A metal-binding cysteine is the landmark of this site on peptide deformylase, the enzyme that removes the formyl group from the first methionine of newly made proteins. The binder is a 69-residue minibinder with an N-terminal loop followed by two helices. All structures and outcomes here are computed, and none has been checked by experiment.

Target sequence: MAVLPILEYPDPRLRKKAVAVDLVDATIRRIVDDMFETMYDAPGVGLAATQVNIHKRIIVIDVSDEKDSPVCLINPEIVETSGEIENEEGCLSVPGIFEMVERPELVKINALGRDGKKFELETDGLLATCIQHEIDHLQGKVFVDYLSNFKQQRIKKKLEKQHRLAARDKQTRTTPASARSL

Starting binder: MDLEFFFYPGKDPRARRLQKRFWRAFKRELERREEEAEERGEEVTFEEIRRLRRRYARRFKRELKRLLQ

Predicted structure:
């Protein structure tokens, strides 16, 4: 299993739409396993394949406190929604940004599991929010798209500044240690 | 999704009002720190933001338990 690089907003690859998985084979199962490792290492509670530059309809989720309740959804489709709820969201691809987002409270989902078998899931709460958040990624959406244009511009500028500062810090951190030992 | 320590209140309307109060307090403090850092030509790091959020989420969880008893 491998930890995969996570794309960061406003990377244009986050806007690519994922294609359906035709067959859940060993290659797909390895992608799922790598995505779980990536999610847990970050750490996060959900990850979409789009975020790791894999443009297949695959999401992985674990909203449990003990990290012992993994959920894999392949080719997920929301078939029913009801209610409204506002919850805090954050995204591994939009680091340091946390905002309130309004979504349907309850969702009914059809998907394939890691074993390739069809199943149905009806849920609410944090899992429902997370499923909707991750499905958005498969359609080239990020949660900041729900915010006002003003907030989106502020977030974009903040992340661009953070990326410049991170690049500068890497340059200073790569100064050879031999220069200090003399 | 990046939410290791959630502000999730459940469905109780009192819990949702409590969550919004703690959320607003977190956002105000973060904005204050961002303004101070900008005045120094600095940024609040992602790690500092995550630590601040965890503090408010823990306080929220404690108050939520008291509220729902």
């Amino acid at each position: 299993m491998a930890v995969l690089p996570i794309l960061e907003y406003p990377d244009p690859r986050l806007r690519k739409k994922a294609v359906a998985v035709d067959l859940v084979d060993a290659t797909i199962r390895r992608i799922v396993d790598d995505m779980f490792e990536t999610m847990y290492d970050a750490p996060g509670v959900g990850l979409a394949a789009t975020q790791v530059n894999i443009h297949k309809r695959i999401i992985v989720i674990d909203v449990s406190d003990e990290k012992d309740s993994p959920v894999c959804l392949i080719n997920p489709e929301i078939v029913e929604t009801s209610g409204e709820i506002e919850n805090e969201e954050g995204c591994l691809s939009v680091p340091g940004i946390f905002e309130m987002v309004e979504r349907p409270e309850l969702v009914k989902i059809n998907a394939l599991g890691r074993d390739g078998k069809k199943f149905e899931l009806e849920t609410d709460g944090l899992l429902a929010t997370c499923i909707q958040h991750e499905i958005d990624h498969l359609q080239g959406k990020v949660f900041v798209d729900y915010l006002s244009n003003f907030k989106q511009q502020r977030i974009k500028k903040k992340l661009e500044k953070q990326h410049r500062l991170a690049a500068r810090d890497k340059q200073t951190r790569t100064t050879p240690a031999s220069a200090r030992s003399l | 999704m990046d939410l290791e320590f959630f502000f999730y209140p459940g469905k109780d309307p009192r819990a949702r009002r409590l969550q919004k109060r703690f959320w607003r307090a977190f956002k105000r403090e973060l904005e204050r720190r961002e303004e101070e850092a900008e005045e120094r030509g600095e940024e609040v790091t992602f790690e500092e933001i995550r630590r601040l959020r965890r503090r408010y989420a823990r306080r929220f969880k404690r108050e939520l338990k008291r509220l729902l008893q």

At the start, the binder's N-terminus reaches into the cleft around that cysteine, target Cys91, and its helices lie over target Phe98 and extend toward the target's C-terminal helix. Each trial makes one mutation in the template, meaning the best design so far, and is compared with it.

Trial 1 is Phe6Asp, in the binder's N-terminal loop, where the ring only grazes target Leu126. The modelled interaction gets much weaker. The variant cannot be placed reliably on the target, so there are no new contacts to read. A carboxylate may be costly beside this hydrophobic surface, or the ring may help organize the loop.

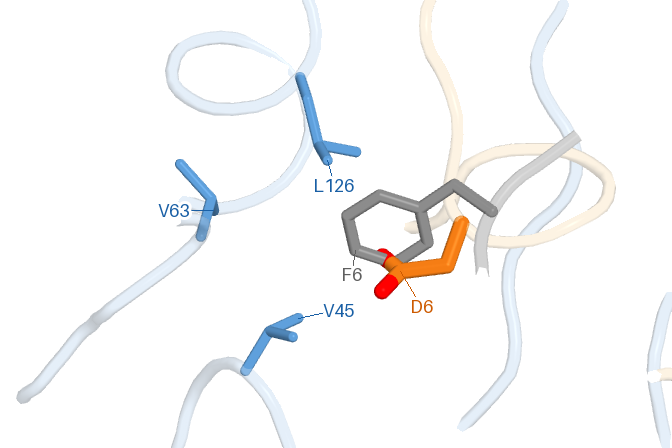
Phe6Asp overlaid on the template's pose, with the old side chain in gray, the new one in orange, and target Val45, Val63 and Leu126 in blue. Here and below, any dashes link polar atoms that lie close in one sampled model; the discussion ignores those that don't recur across predictions.

Trial 2, Phe7Asn, changes the next loop residue, which has no consistent partner on the target at this stage. The result is a far weaker modelled interaction. Asn7 touches target Asn87 and Leu126 and hydrogen bonds to the backbone of target Glu88, while binder Tyr8 leaves target Gly125. Those contacts do not explain the drop, though the loop may need a large hydrophobic residue here.

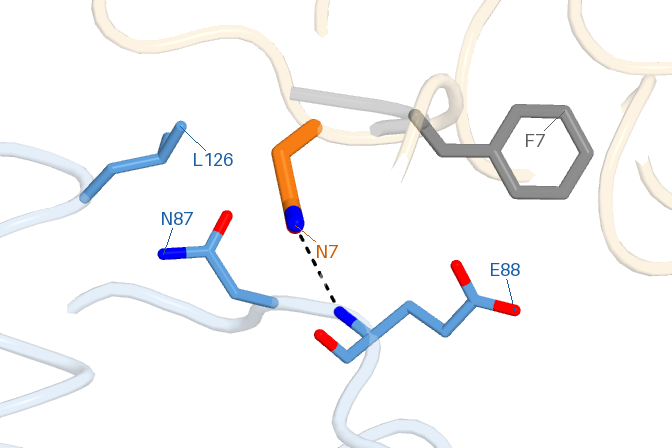
Phe7Asn beside target Asn87, Glu88 and Leu126.

In trial 3, Phe26Tyr adds a hydroxyl to a ring in the binder's first helix that rests against target Phe98. The modelled interaction weakens sharply. Tyr26 only brushes target Glu88 and Phe98, and binder Arg53 stops packing against that glutamate. The likely problem is that the hydroxyl needs both room and a hydrogen bond partner, and accommodating it disturbs the aromatic packing.

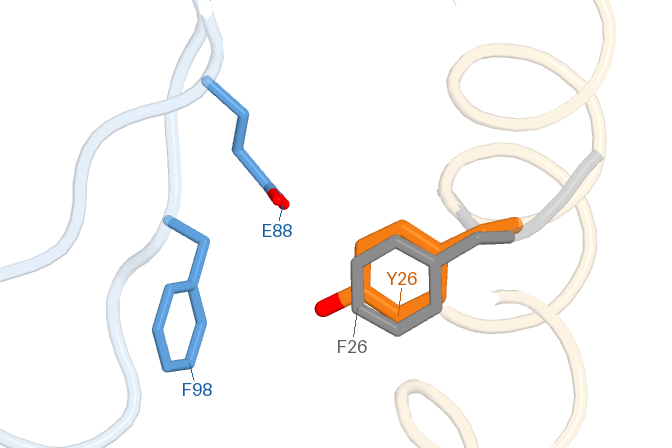
Phe26Tyr with target Glu88 and Phe98.

Trial 4 moves to the second helix with Phe46Val. The phenylalanine lies against target Pro95, Leu159 and Gln162. The modelled interaction gets stronger, and Val46 joins the template. The valine sits on target Pro95 and Gly96, giving up the ring's contacts with the target helix, and the backbone of binder Val44 loses its hydrogen bond to target Gln162. A compact side chain may let the binder settle more comfortably on the target loop, which would outweigh those losses.

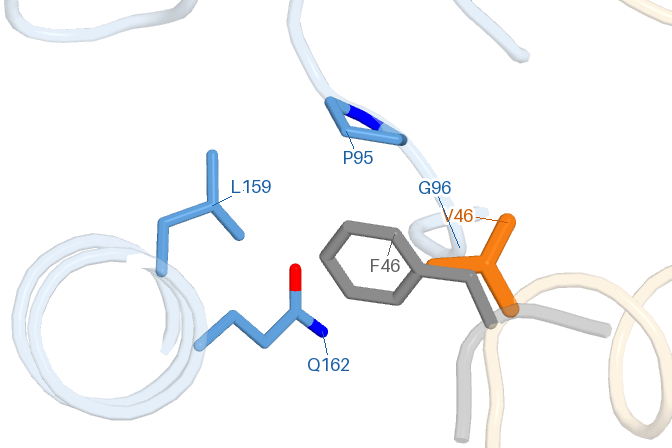
Phe46Val among target Pro95, Gly96, Leu159 and Gln162.

Trial 5 is Asp2Ile, inside the cleft. Binder Asp2 makes a backbone-to-backbone hydrogen bond with target Gly90 and nestles against that glycine and target Cys91, Leu92 and Phe98. With isoleucine, the modelled interaction is weaker. The hydrogen bond and all the neighbors remain, so the contacts offer no explanation. The position may prefer aspartate's charge or its smaller size.

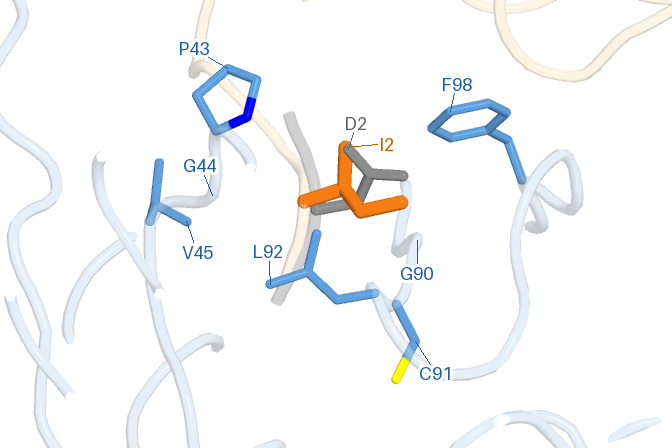
Asp2Ile near target Gly90, Cys91, Leu92 and Phe98.

Trial 6, Trp23Phe, trims an aromatic residue in the first helix that, in the current template, touches target Glu88, Glu99 and Met100. This strengthens the modelled interaction, so Phe23 is carried forward with Val46. The smaller ring keeps those partners and also reaches target Phe98, as the tryptophan does in the starting design. It probably fits this patch more neatly than an indole while still covering its nonpolar atoms.

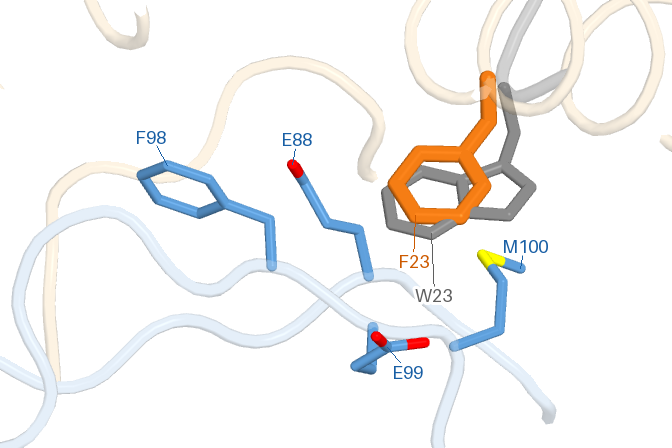
Trp23Phe against target Glu88, Phe98, Glu99 and Met100.

Trial 7 returns to the loop with Phe7Lys. In the updated template, binder Phe7 is seated against target Asn87, Gly125, Leu126 and Thr129. The modelled interaction becomes much weaker. Lys7 still touches target Leu126, but forms a salt bridge with target Asp65 and a hydrogen bond to the backbone of target Val63. Other contacts shift too, with binder Tyr8 and Arg16 losing their hydrogen bonds to target Asn87 and Glu86, respectively. Both asparagine and lysine find polar partners here, yet neither seems able to replace the hydrophobic ring.

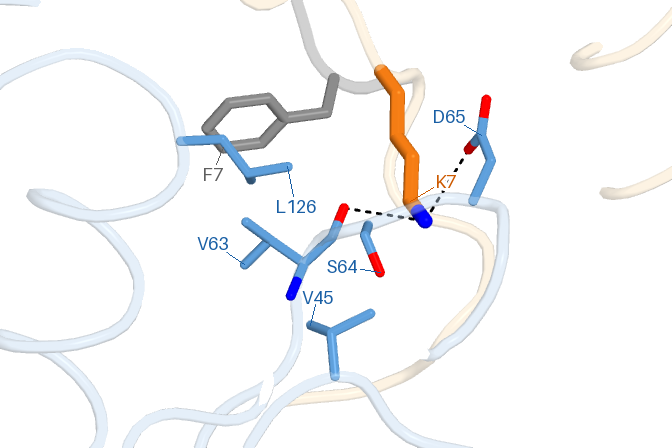
Phe7Lys with target Val63, Asp65 and Leu126, the template overlaid on the variant's pose.

Trial 8 is Glu43Leu, in the loop between the binder's helices. The glutamate lies along target Lys161 and Leu165 and forms a salt bridge with the lysine. A weaker modelled interaction follows. Leu43 touches target Gln162 and Leu165 but cannot pair with a charge, which suggests that the salt bridge is worth more than extra hydrophobicity on this lysine-rich target helix.

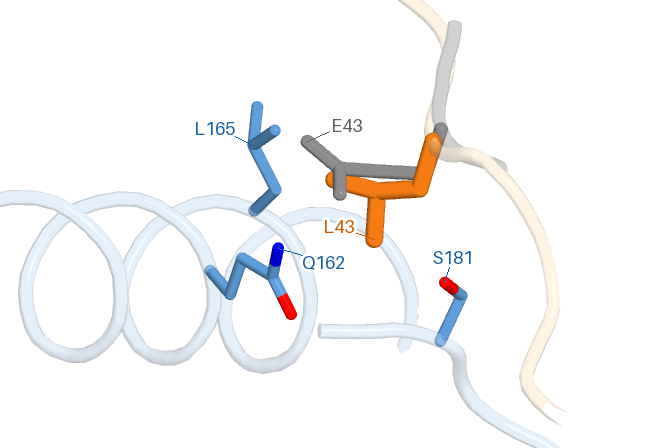
Glu43Leu with target Gln162 and Leu165, the template overlaid on the variant's pose.

In trial 9, Glu4Pro replaces a residue in the N-terminal loop that leans on target Leu126. The modelled interaction is essentially unchanged, and the template keeps Glu4. Pro4 touches target Glu88 as well as Leu126. Binder Phe5 gains a backbone hydrogen bond to target Glu88, while binder Tyr8 loses its own to target Asn87. Gains and losses plausibly cancel, and the negative charge at this position appears dispensable.

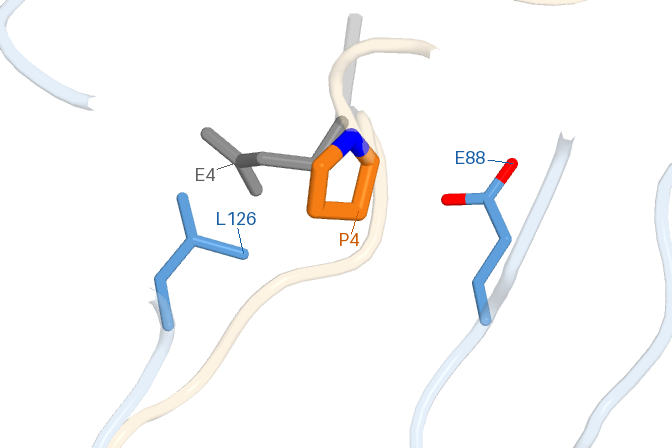
Glu4Pro next to target Glu88 and Leu126.

Trial 10, Asp2Asn, swaps the carboxylate for a neutral amide of nearly the same shape. The template's Asp2 contacts target Gly90, Cys91 and Phe98, with its backbone bonded to the glycine. The modelled interaction comes out weaker. Asn2 keeps that bond and touches target Cys91 and Leu92, but no longer Phe98, and binder Phe6 loses its hold on target Glu88. Since the size hardly changes, the charge is the likelier thing being missed.

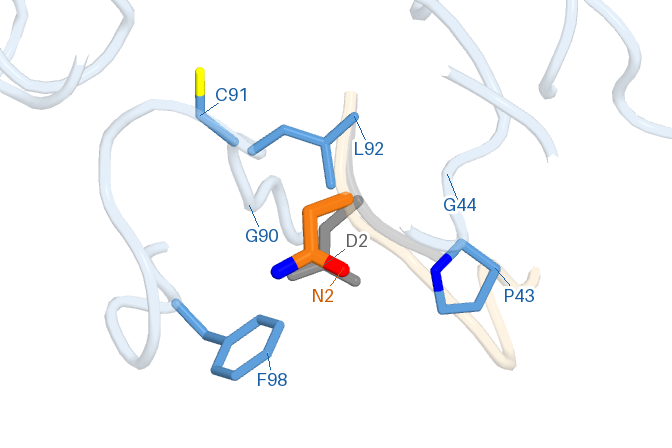
Asp2Asn among target Gly90, Cys91, Leu92 and Phe98.

Trial 11 puts Asp2Leu at the same spot, where the aspartate sits against target Gly90, Cys91 and Phe98. Again the modelled interaction weakens. Leu2 preserves those contacts and the backbone bond and adds target Leu92, but binder Met1 loses target Thr129 and binder Phe6 loses its hydrogen bond to target Glu88. Isoleucine, asparagine and leucine all lack the carboxylate, which points to a preference for it even though no salt bridge is seen.

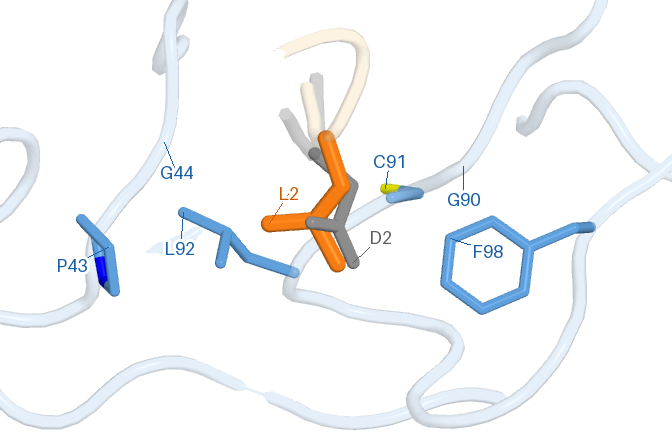
Asp2Leu beside target Gly90, Cys91, Leu92 and Phe98.

Trial 12, Met1Gly, removes the binder's first side chain. Met1 is tucked among target Val45, Glu89, Thr129, Cys130 and His133, and its backbone hydrogen bonds to target Val45, Gly46 and Glu134. The modelled interaction gets weaker. Gly1 makes backbone hydrogen bonds to target His133 and Glu134, but the packing and the bonds to target Val45 and Gly46 disappear, and binder Asp2 loses some packing too. The methionine probably both fills the pocket and holds the nearby backbone in register.

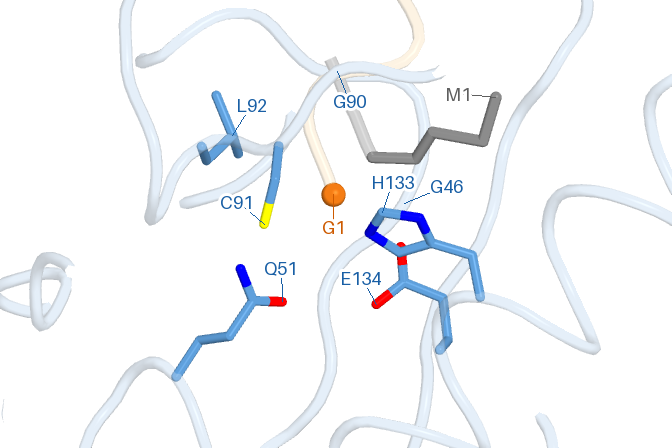
Met1Gly with target Gly46, Cys91, His133 and Glu134.

Trial 13 is Lys27Gln, in the first helix. The lysine donates a hydrogen bond to the backbone of target Phe98 and pairs with target Glu99. Glutamine gives a weaker modelled interaction. It retains the hydrogen bond but has no charge to offer the glutamate, so the missing salt bridge is the simplest explanation.

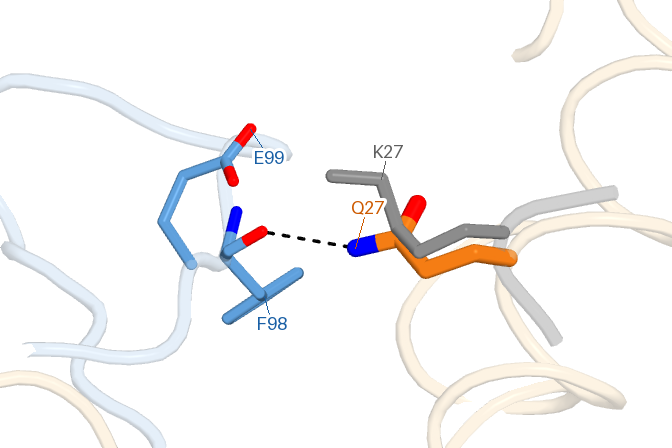
Lys27Gln facing target Phe98 and Glu99.

In trial 14, Phe6Met changes a loop residue that now rests on target Glu88 and hydrogen bonds to it through the binder backbone. The modelled interaction loses strength. Met6 lies against target Val45 and Leu126 instead, and binder Phe7 slips off target Asn87 and Gly125. Taken with Phe6Asp, this suggests that the ring helps set the path of the loop in a way that even a flexible hydrophobic side chain cannot.

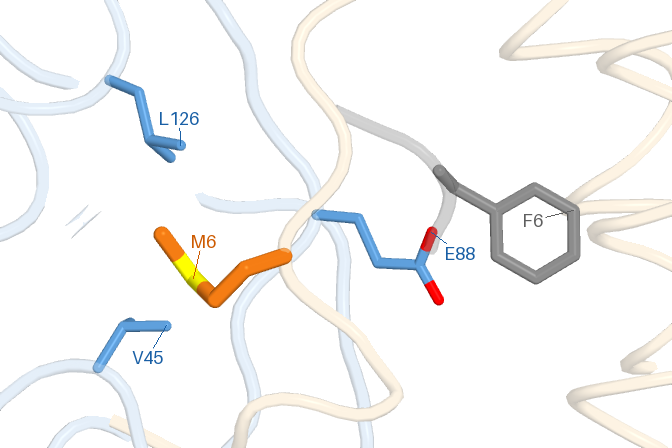
Phe6Met with target Val45, Glu88 and Leu126, the template overlaid on the variant's pose.

Trial 15 is Pro9Arg, at a loop position with only glancing contact to target Ile85 and Gly125. Here the modelled interaction is far weaker. Arg9 hydrogen bonds to the backbone of target Val63, while binder Phe7 leaves target Thr129 and binder Tyr8 and Arg16 lose their hydrogen bonds to target Asn87 and Glu86. Proline restricts the backbone, so its likely job is to keep its neighbors pointed at their partners.

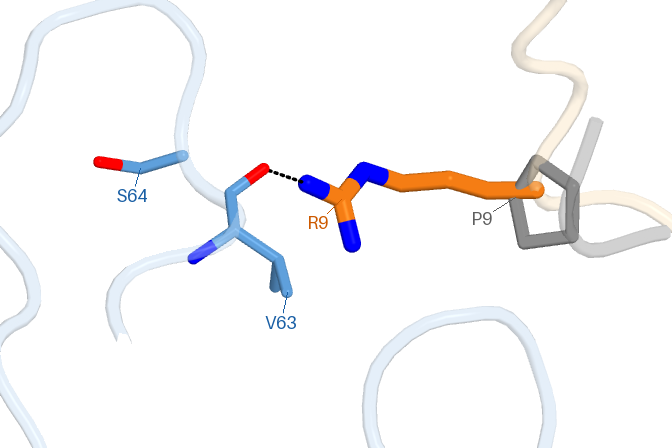
Pro9Arg with target Val63 and Ser64, the template overlaid on the variant's pose.

Trial 16, Arg53Val, shortens a residue in the second helix that forms a salt bridge with target Glu88 and lies against target Phe98. The mutation weakens the modelled interaction. Val53 still touches the phenylalanine but cannot pair with the glutamate. As with binder Lys27, the charge seems to add something that the remaining contact does not supply.

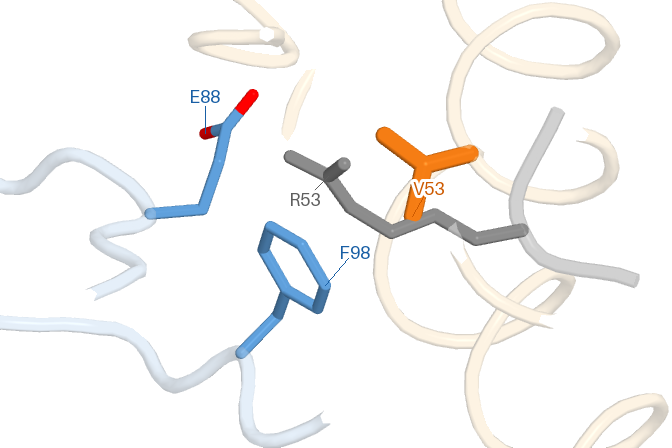
Arg53Val near target Glu88 and Phe98.

The best design overall carries Phe46Val and Trp23Phe. Its modelled interaction is much stronger than that of the starting binder, and its interface is predicted with confidence.

Final binder: MDLEFFFYPGKDPRARRLQKRFFRAFKRELERREEEAEERGEEVTVEEIRRLRRRYARRFKRELKRLLQ

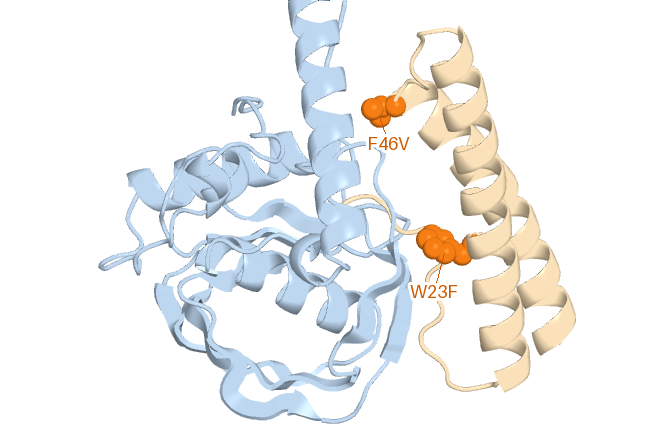
The final complex, with the target in pale blue, the binder in pale orange, and the side chains from Trp23Phe and Phe46Val as orange spheres.

For this target, the predictions favor an N-terminal methionine filling the pocket by target Val45, Cys130 and His133, followed by an aspartate beside target Gly90 and Cys91. Further along the binder's loop, they favor aromatic rings at positions 6 and 7 and proline at 9, with the backbone hydrogen bonded to target Asn87 and Glu88. Position 4 accepts either glutamate or proline.

On the binder's helices, fit appears to matter more than bulk: phenylalanines at 23 and 26 against target Phe98, and a small valine at 46 against target Pro95. Around that core, the predictions favor complementary charges, with binder Lys27, Glu43 and Arg53 paired to target Glu99, Lys161 and Glu88, respectively. They argue against neutralizing those residues or binder Asp2 and against stripping the Met1 side chain, and most strongly against a hydroxyl on binder Phe26 or polar and charged replacements at loop positions 6, 7 and 9, even where the original residue seems to make little contact.